The target is a ubiquitin-like protease family profile domain-containing protein from Diaporthales.

Target sequence: MVRNKKRLYVAVYPSGMGQDSYHWALIVGPKIENGAAHGQRHHVKNQMVGGWTFVSNRLVDVRVTVQLLARIAIAKIENEERVIEAIQKVPVDPVEWEGQSCGREPRWTCRVWLLAALKMIKNDGKTLGTNVLDDIEGVIEATKAFVAKQMANRRYDSFAMEPKPVLDMMTGEERYTSIYYHKSKL

Starting minibinder: MKLKLYRVSHVLRFKSGSVVRFDVDVPAPNEKDARYEGELTAQYLSELVEQVFGVESVKFVKEEGVEELKELGEKDPPPKIKVTIREVKQ

All the structures and changes in binding below come from computation, and none has been measured.

## Glutamine at 37

If we put glutamine in place of the binder's Glu37, do we lose affinity? No, we are predicted to gain it. The glutamate, on the binder's first helix, only grazes target Ile179, while glutamine rests against target Tyr180. A neutral amide may sit more comfortably than a charge beside these largely nonpolar residues. This variant becomes the parent, the best design so far, on which further substitutions are made.

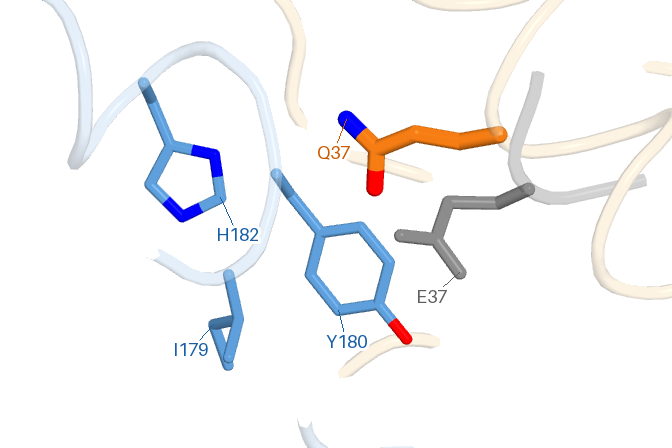
Binder Glu37 (old side chain, gray) and glutamine (new, orange) are shown with target Ile179, Tyr180 and His182 (blue). Here and below, any dashes link polar atoms that lie close in one sampled model; the description keeps to bonds found in a majority of the models.

## Methionine at 33

Does methionine in place of Asp33 make a stronger binder than the parent, or a weaker one? A far weaker one, by prediction. The aspartate, on the same helix, brushes target Tyr181, and the variant cannot be placed reliably on the target. So light a contact does not explain so large a loss.

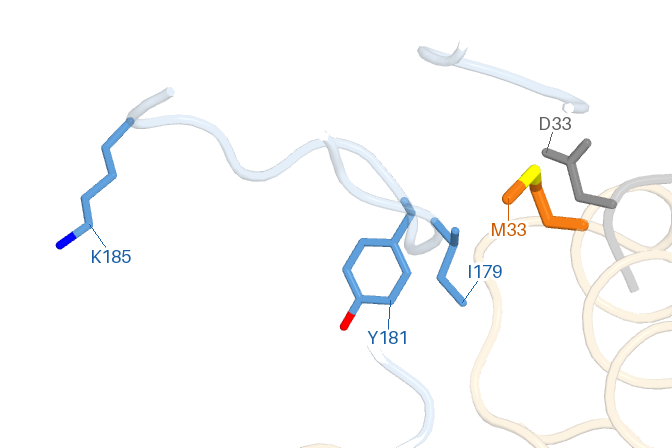
Methionine replaces binder Asp33 near target Ile179, Tyr181 and Lys185.

## Isoleucine at 41

If isoleucine goes into the binder in place of Thr41, is the complex more or less stable? About equally stable, as modelled. This helix position gives up its faint contact with target Met161, and binder Tyr44 loses touch with target Thr65. Neither seems to matter much here, and the parent keeps threonine.

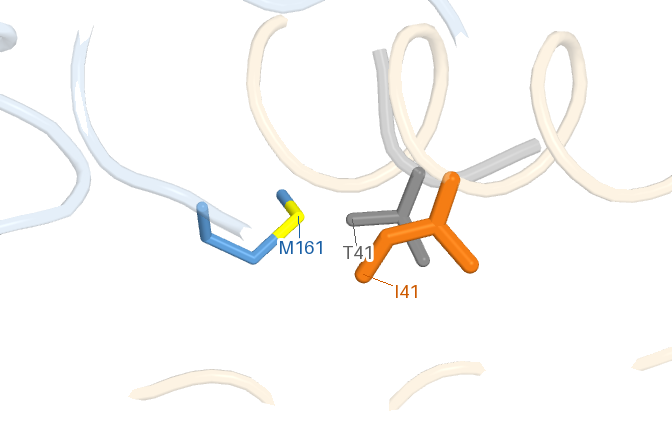
Isoleucine replaces binder Thr41 beside target Met161.

## Glutamate at 48

Suppose we are considering ordering the variant with glutamate in place of Leu48. Does it bind better or worse than the parent? Worse; predicted binding drops. Both side chains reach from the helix to target Val66, so the likely problem is chemistry. Valine suits a greasy leucine but cannot make up for the water a carboxylate sheds on contact.

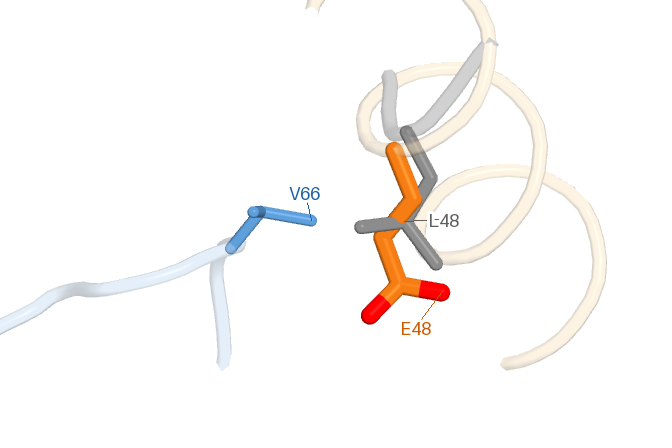
Glutamate replaces binder Leu48 beside target Val66.

## Isoleucine at 37, lysine at 56

Do we lose affinity with isoleucine in place of the binder's Gln37 and lysine in place of Glu56? Yes, computed affinity falls steeply. In the parent, Gln37 leans on target Tyr180, while Glu56 sits in a loop with no lasting target contact. The variant has no dependable bound structure, so we cannot tell whether the branched side chain, the charge reversal or both are responsible.

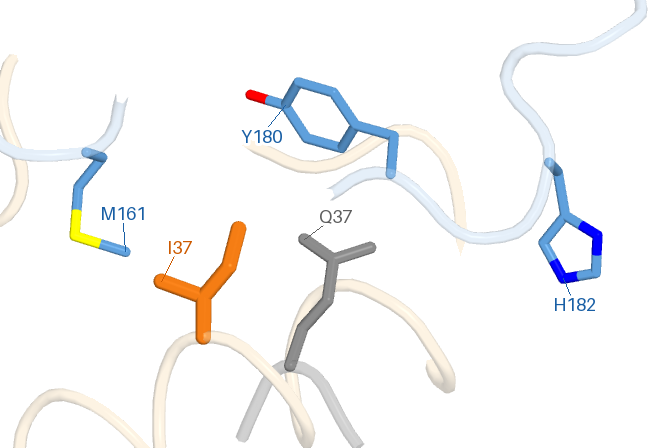
Isoleucine replaces binder Gln37 near target Met161, Tyr180 and His182.

## Methionine at 40

Is the binder stronger or weaker with methionine in place of Leu40? Stronger, the prediction says. From the middle of the helix, leucine meets target Val60, Asp61 and Met161. Methionine keeps Asp61 and trades the others for target Val64 and Ile179, perhaps because its flexible, unbranched chain reaches farther.

Elsewhere, binder Pro29 settles against target Tyr181, and binder Asp33 forms a hydrogen bond to that tyrosine, although binder Val55 leaves target Gln47. Met40 joins Gln37 in the parent.

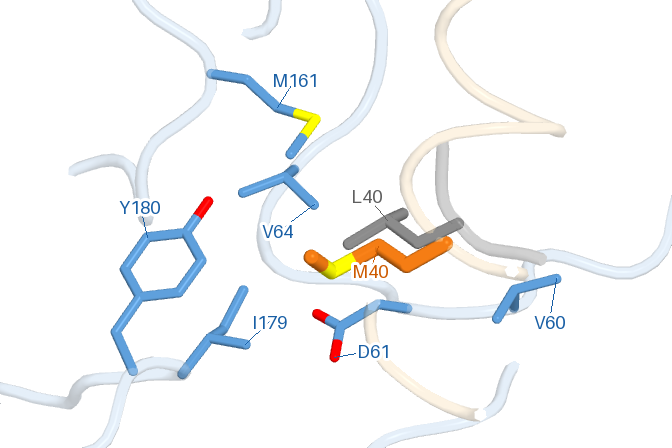
Methionine replaces binder Leu40 among target Val60, Asp61, Val64, Met161 and Ile179.

## Asparagine at 44, aspartate at 47

With asparagine in place of the binder's Tyr44 and aspartate in place of Glu47, is the complex more or less stable? Much less stable, as computed. On the helix, Tyr44 lies across target Val64, Thr65, Val66 and Met161. Asparagine stays on this patch and hydrogen bonds to the backbone of Val64 and Val66, but offers far less nonpolar surface.

Aspartate keeps the salt bridge to target Arg41 while losing glutamate's packing and backbone hydrogen bond with target Val66. Binder Met40 also shifts from target Ile179 to Val60. Either shortened side chain could account for the drop.

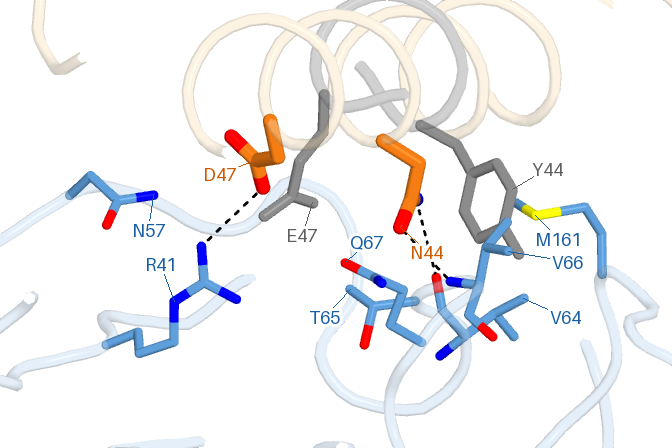
Asparagine and aspartate replace binder Tyr44 and Glu47 near target Arg41, Val64, Val66 and Met161.

## Glutamine at 29

If we order the variant with glutamine in place of Pro29, should we expect better or worse binding than the parent's? Worse, according to the prediction. This loop proline rests against target Tyr181, which glutamine only skims. Proline rings often pair well with aromatic rings, and losing that fit is a plausible cost.

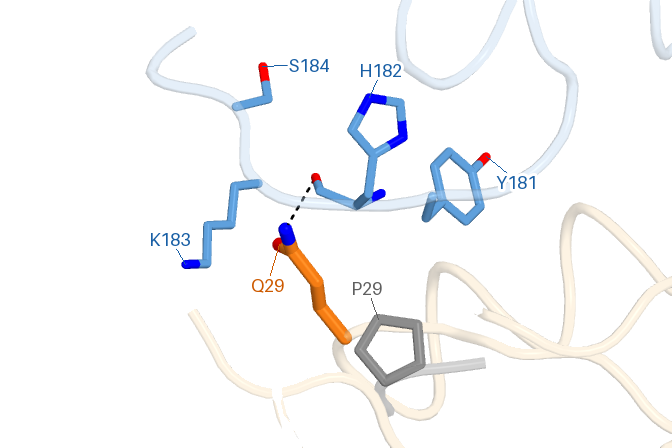
Glutamine replaces binder Pro29 near target Tyr181, His182 and Lys183.

## Phenylalanine at 29, arginine at 44

If the binder takes phenylalanine in place of Pro29 and arginine in place of Tyr44, do we lose affinity? Yes, a great deal in the model. The substitutions remove both the proline against target Tyr181 and the ring covering target Val64, Val66 and Met161. No convincing bound arrangement emerges, and their effects cannot be separated.

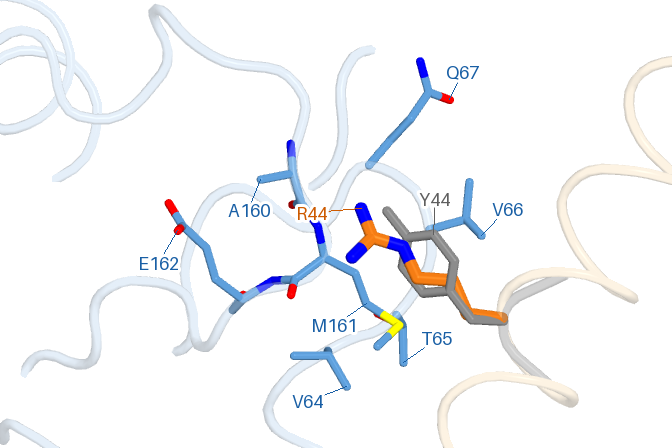
Arginine replaces binder Tyr44 near target Val64, Val66 and Met161, with the variant overlaid on the parent's pose.

## Valine at 44

Which describes the variant with valine in place of Tyr44, a stronger binder than the parent or a weaker one? It is predicted to be much weaker. Its position on the target is uncertain, but this lone substitution shows that the tyrosine matters. Valine is probably too short to span the target's surface from Val64 and Val66 to Met161, so being hydrophobic is not enough.

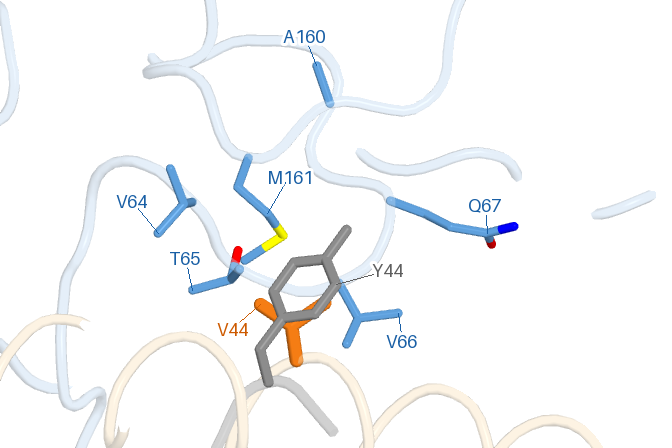
Valine replaces binder Tyr44 near target Val64, Thr65, Val66 and Met161.

## Lysine at 36

Does lysine in place of the binder's Tyr36 leave the complex more or less stable? Far less stable, by prediction. This helix tyrosine nestles among target Ala36, His38, Val60 and Asp61, and hydrogen bonds to Asp61 and the backbone of target Ala37 and Val60. Lysine could in principle pair with the aspartate, but no trustworthy complex appears. A flexible charge seems a poor substitute for a ring that combines packing with hydrogen bonding.

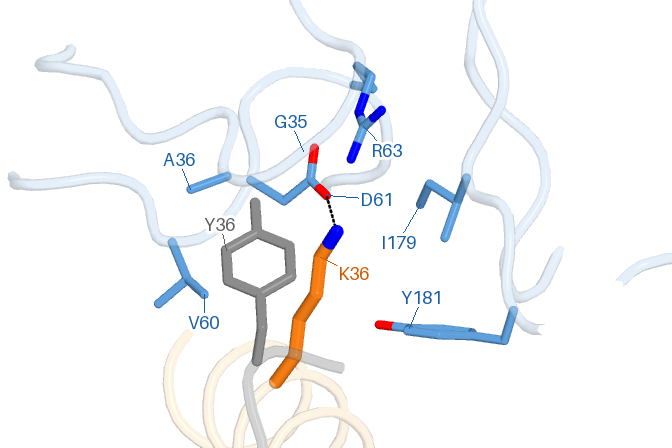
Lysine replaces binder Tyr36 near target Ala36, Val60 and Asp61.

## Glutamate at 27, aspartate at 47

Say we are weighing an order for glutamate in place of Pro27 and aspartate in place of Glu47. Does that variant bind better or worse than the parent? Much worse, as modelled. Pro27, on the binder's second strand, hardly reaches target Tyr181, while Glu47 engages target Arg41 and Val66. The new contacts cannot be read with confidence. Asp47 again accompanies a large loss, which is suggestive, but again it has company.

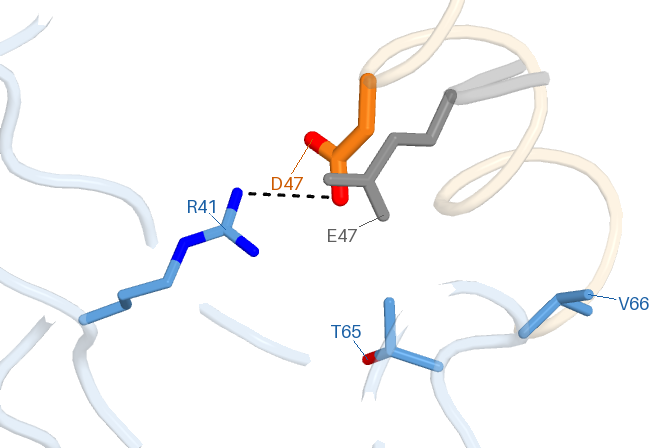
Aspartate replaces binder Glu47 near target Arg41, Thr65 and Val66.

## Tyrosine at 39, phenylalanine at 41

Does the binder lose affinity with tyrosine in place of Glu39 and phenylalanine in place of Thr41? Yes, predicted affinity falls sharply. Glu39 forms a salt bridge with target Arg58 and lies against target Val60, while Thr41 just reaches target Met161. The missing charge or the added bulk on the helix could be at fault, but without a reliable bound structure both remain guesses.

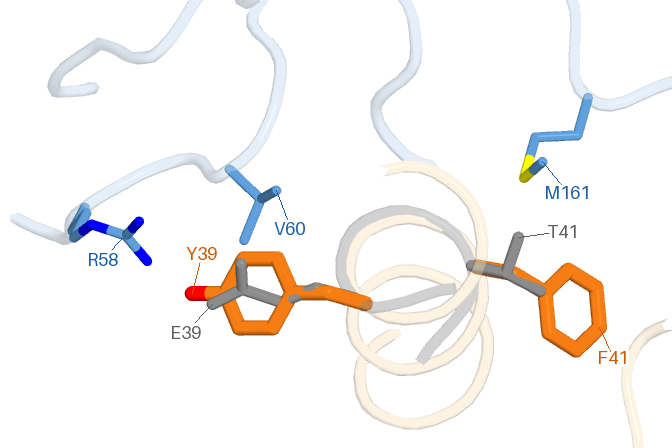
Tyrosine and phenylalanine replace binder Glu39 and Thr41 near target Arg58, Val60 and Met161, with the variant overlaid on the parent's pose.

## Isoleucine at 3, glutamine at 44

Do isoleucine in place of Leu3 and glutamine in place of Tyr44 give a stronger or a weaker binder? A far weaker one, as computed. Position 3, in a loop, lets go of target Tyr181. Glutamine still meets target Val66 and Met161 and hydrogen bonds to the backbone of target Val64, but covers less of the patch than tyrosine. Hydrogen bonds from binder Asp33 to target Tyr181 and from binder Glu47 to target Val66 also disappear. The missing ring is a likely contributor, though Ile3 may share the blame.

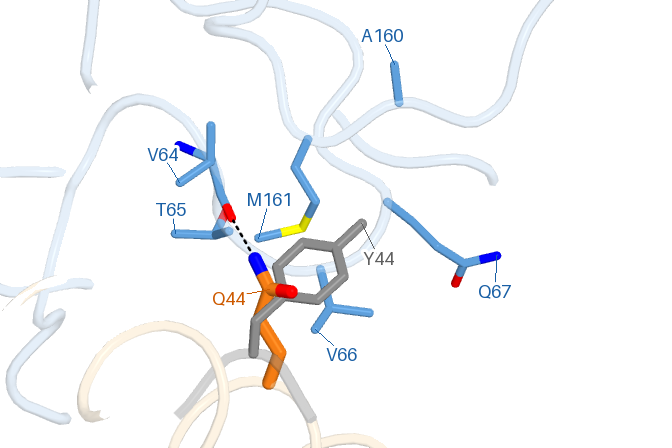
Glutamine replaces binder Tyr44 near target Val64, Val66 and Met161.

## Histidine at 37, methionine at 51

If the binder gets histidine in place of Gln37 and methionine in place of Gln51, is the complex more or less stable? More stable, the model suggests. Both helix glutamines make only glancing contacts in the parent. Histidine hydrogen bonds to the backbone of target Ile179 and rests on target Tyr181, while methionine finds suitably nonpolar partners in target Val66 and Phe159.

Binder Met40 also picks up target Met161, and binder Tyr44 gains hydrogen bonds to the backbone of target Phe159 and Ala160, while binder Tyr36 and Gln43 loosen their hold on the target's Arg58 to Val60 stretch. Neither substitution can take sole credit, and both enter the parent.

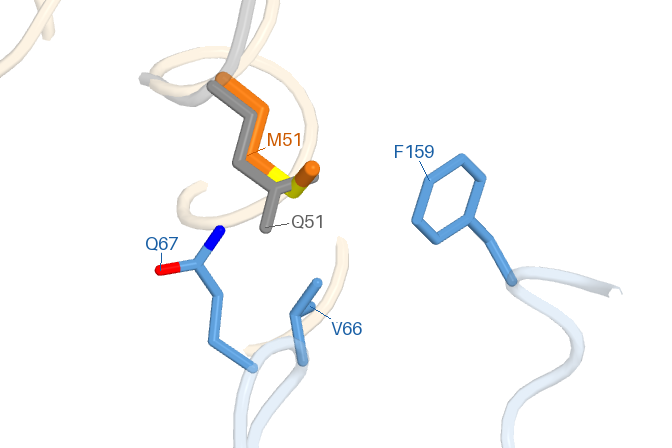
Methionine replaces binder Gln51 near target Val66, Gln67 and Phe159, with the old binder overlaid on the new pose.

## Phenylalanine at 44

Before ordering phenylalanine in place of Tyr44, should we expect that variant to bind better or worse than the parent? Worse; computed binding drops. The ring still covers target Val64, Val66 and Met161, but the hydrogen bonds to target Phe159 and Ala160 vanish, as does packing against target Thr65 and Ala160. Only the hydroxyl has been removed, so it appears to add something beyond the ring.

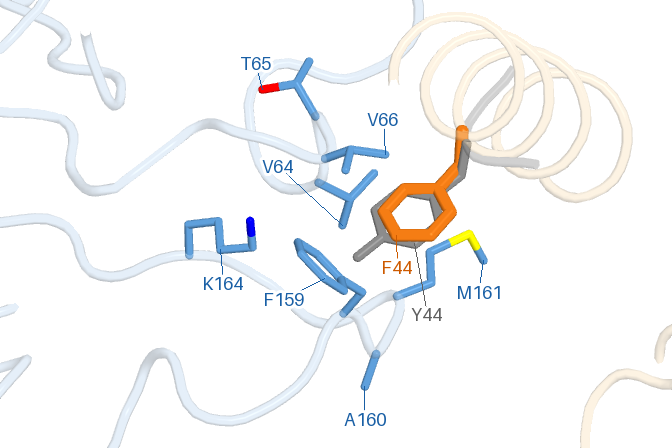
Phenylalanine replaces binder Tyr44 near target Val66, Phe159, Ala160 and Met161.

## Histidine at 44

If we use histidine in place of the binder's Tyr44, do we lose affinity? Yes, and the predicted loss is large. Histidine touches target Val66 and Met161 and hydrogen bonds to the backbone of target Val64, but the bonds to target Phe159 and Ala160 are gone. Binder Met40 loses target Met161, even as binder Tyr36 and Gln43 recover their earlier contacts. Since phenylalanine costs less, this patch seems to prefer a larger, less polar ring.

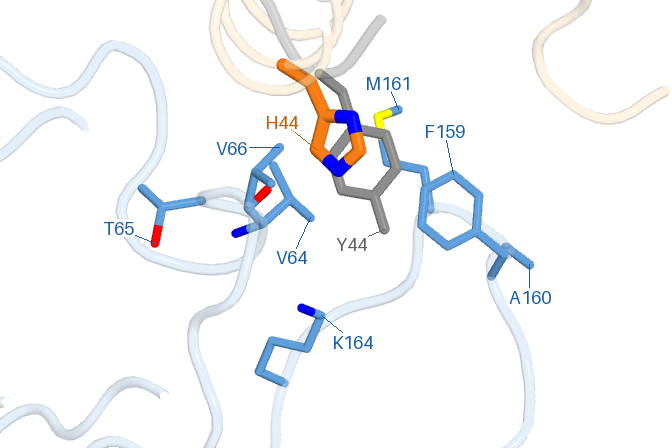
Histidine replaces binder Tyr44 near target Val64, Val66, Phe159 and Met161.

## Leucine at 37

Is the variant with leucine in place of His37 a stronger or a weaker binder than the parent? A stronger one, by prediction. Leucine gives up the hydrogen bond to target Ile179 but stays against target Tyr181. Binder Leu3 leaves that tyrosine, while target Tyr180 gains packing from binder Pro27 and a hydrogen bond from the backbone of binder Ile81.

Nonpolar packing appears to be enough here. The earlier isoleucine may fare differently because its branching suits a helix less well, or because it comes with Lys56. Leu37 is carried forward.

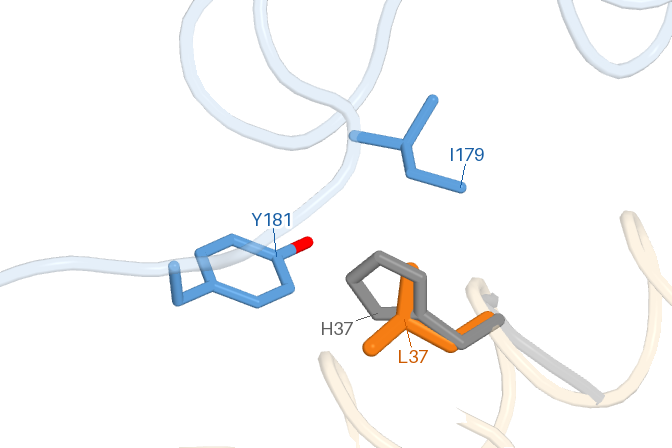
Leucine replaces binder His37 beside target Ile179 and Tyr181.

## What this target wants

The best design overall carries Leu37, Met40 and Met51, and is predicted to bind far better than the starting minibinder.

Final sequence: MKLKLYRVSHVLRFKSGSVVRFDVDVPAPNEKDARYLGEMTAQYLSELVEMVFGVESVKFVKEEGVEELKELGEKDPPPKIKVTIREVKQ

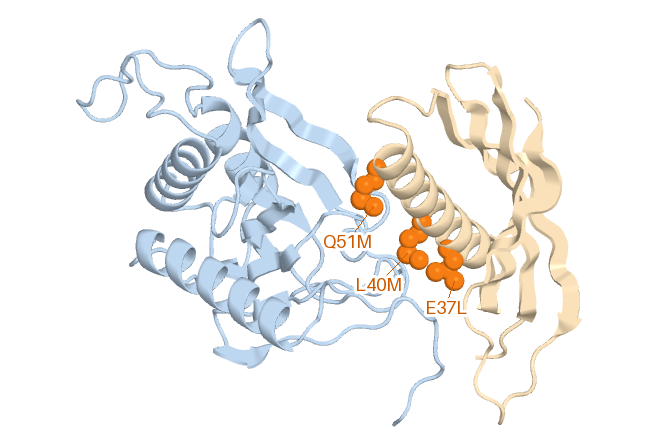
The final complex is shown with the target in pale blue, the binder in pale orange and the side chains that differ from the start as orange spheres.

The predictions favor a binder helix anchored by tyrosines against the target's loops. Tyr36 combines packing and hydrogen bonding around target Val60 and Asp61. Tyr44 covers target Val64, Val66 and Met161 while bonding to the backbone of target Phe159 and Ala160. Every variant that replaces either anchor fares worse, even with phenylalanine at 44.

Around these anchors, the predictions favor nonpolar side chains: leucine at 37 against target Tyr181, flexible methionine at 40 reaching target Val64 and Ile179, and leucine at 48 against target Val66 and Phe159. Methionine at 51 joins that last patch, though its benefit is never tested alone. The binder's Pro29 and Asp33, both beside target Tyr181, are worth keeping. So, on the weaker evidence of paired substitutions, are Glu39 opposite target Arg58 and Glu47 at the backbone of target Val66.

The modelled outcomes argue against a negative charge at binder position 48, a smaller side chain at 44 and lysine at 36. They also caution against treating a light contact as expendable, as methionine at 33 shows, or giving up broad aromatic packing for a new hydrogen bond.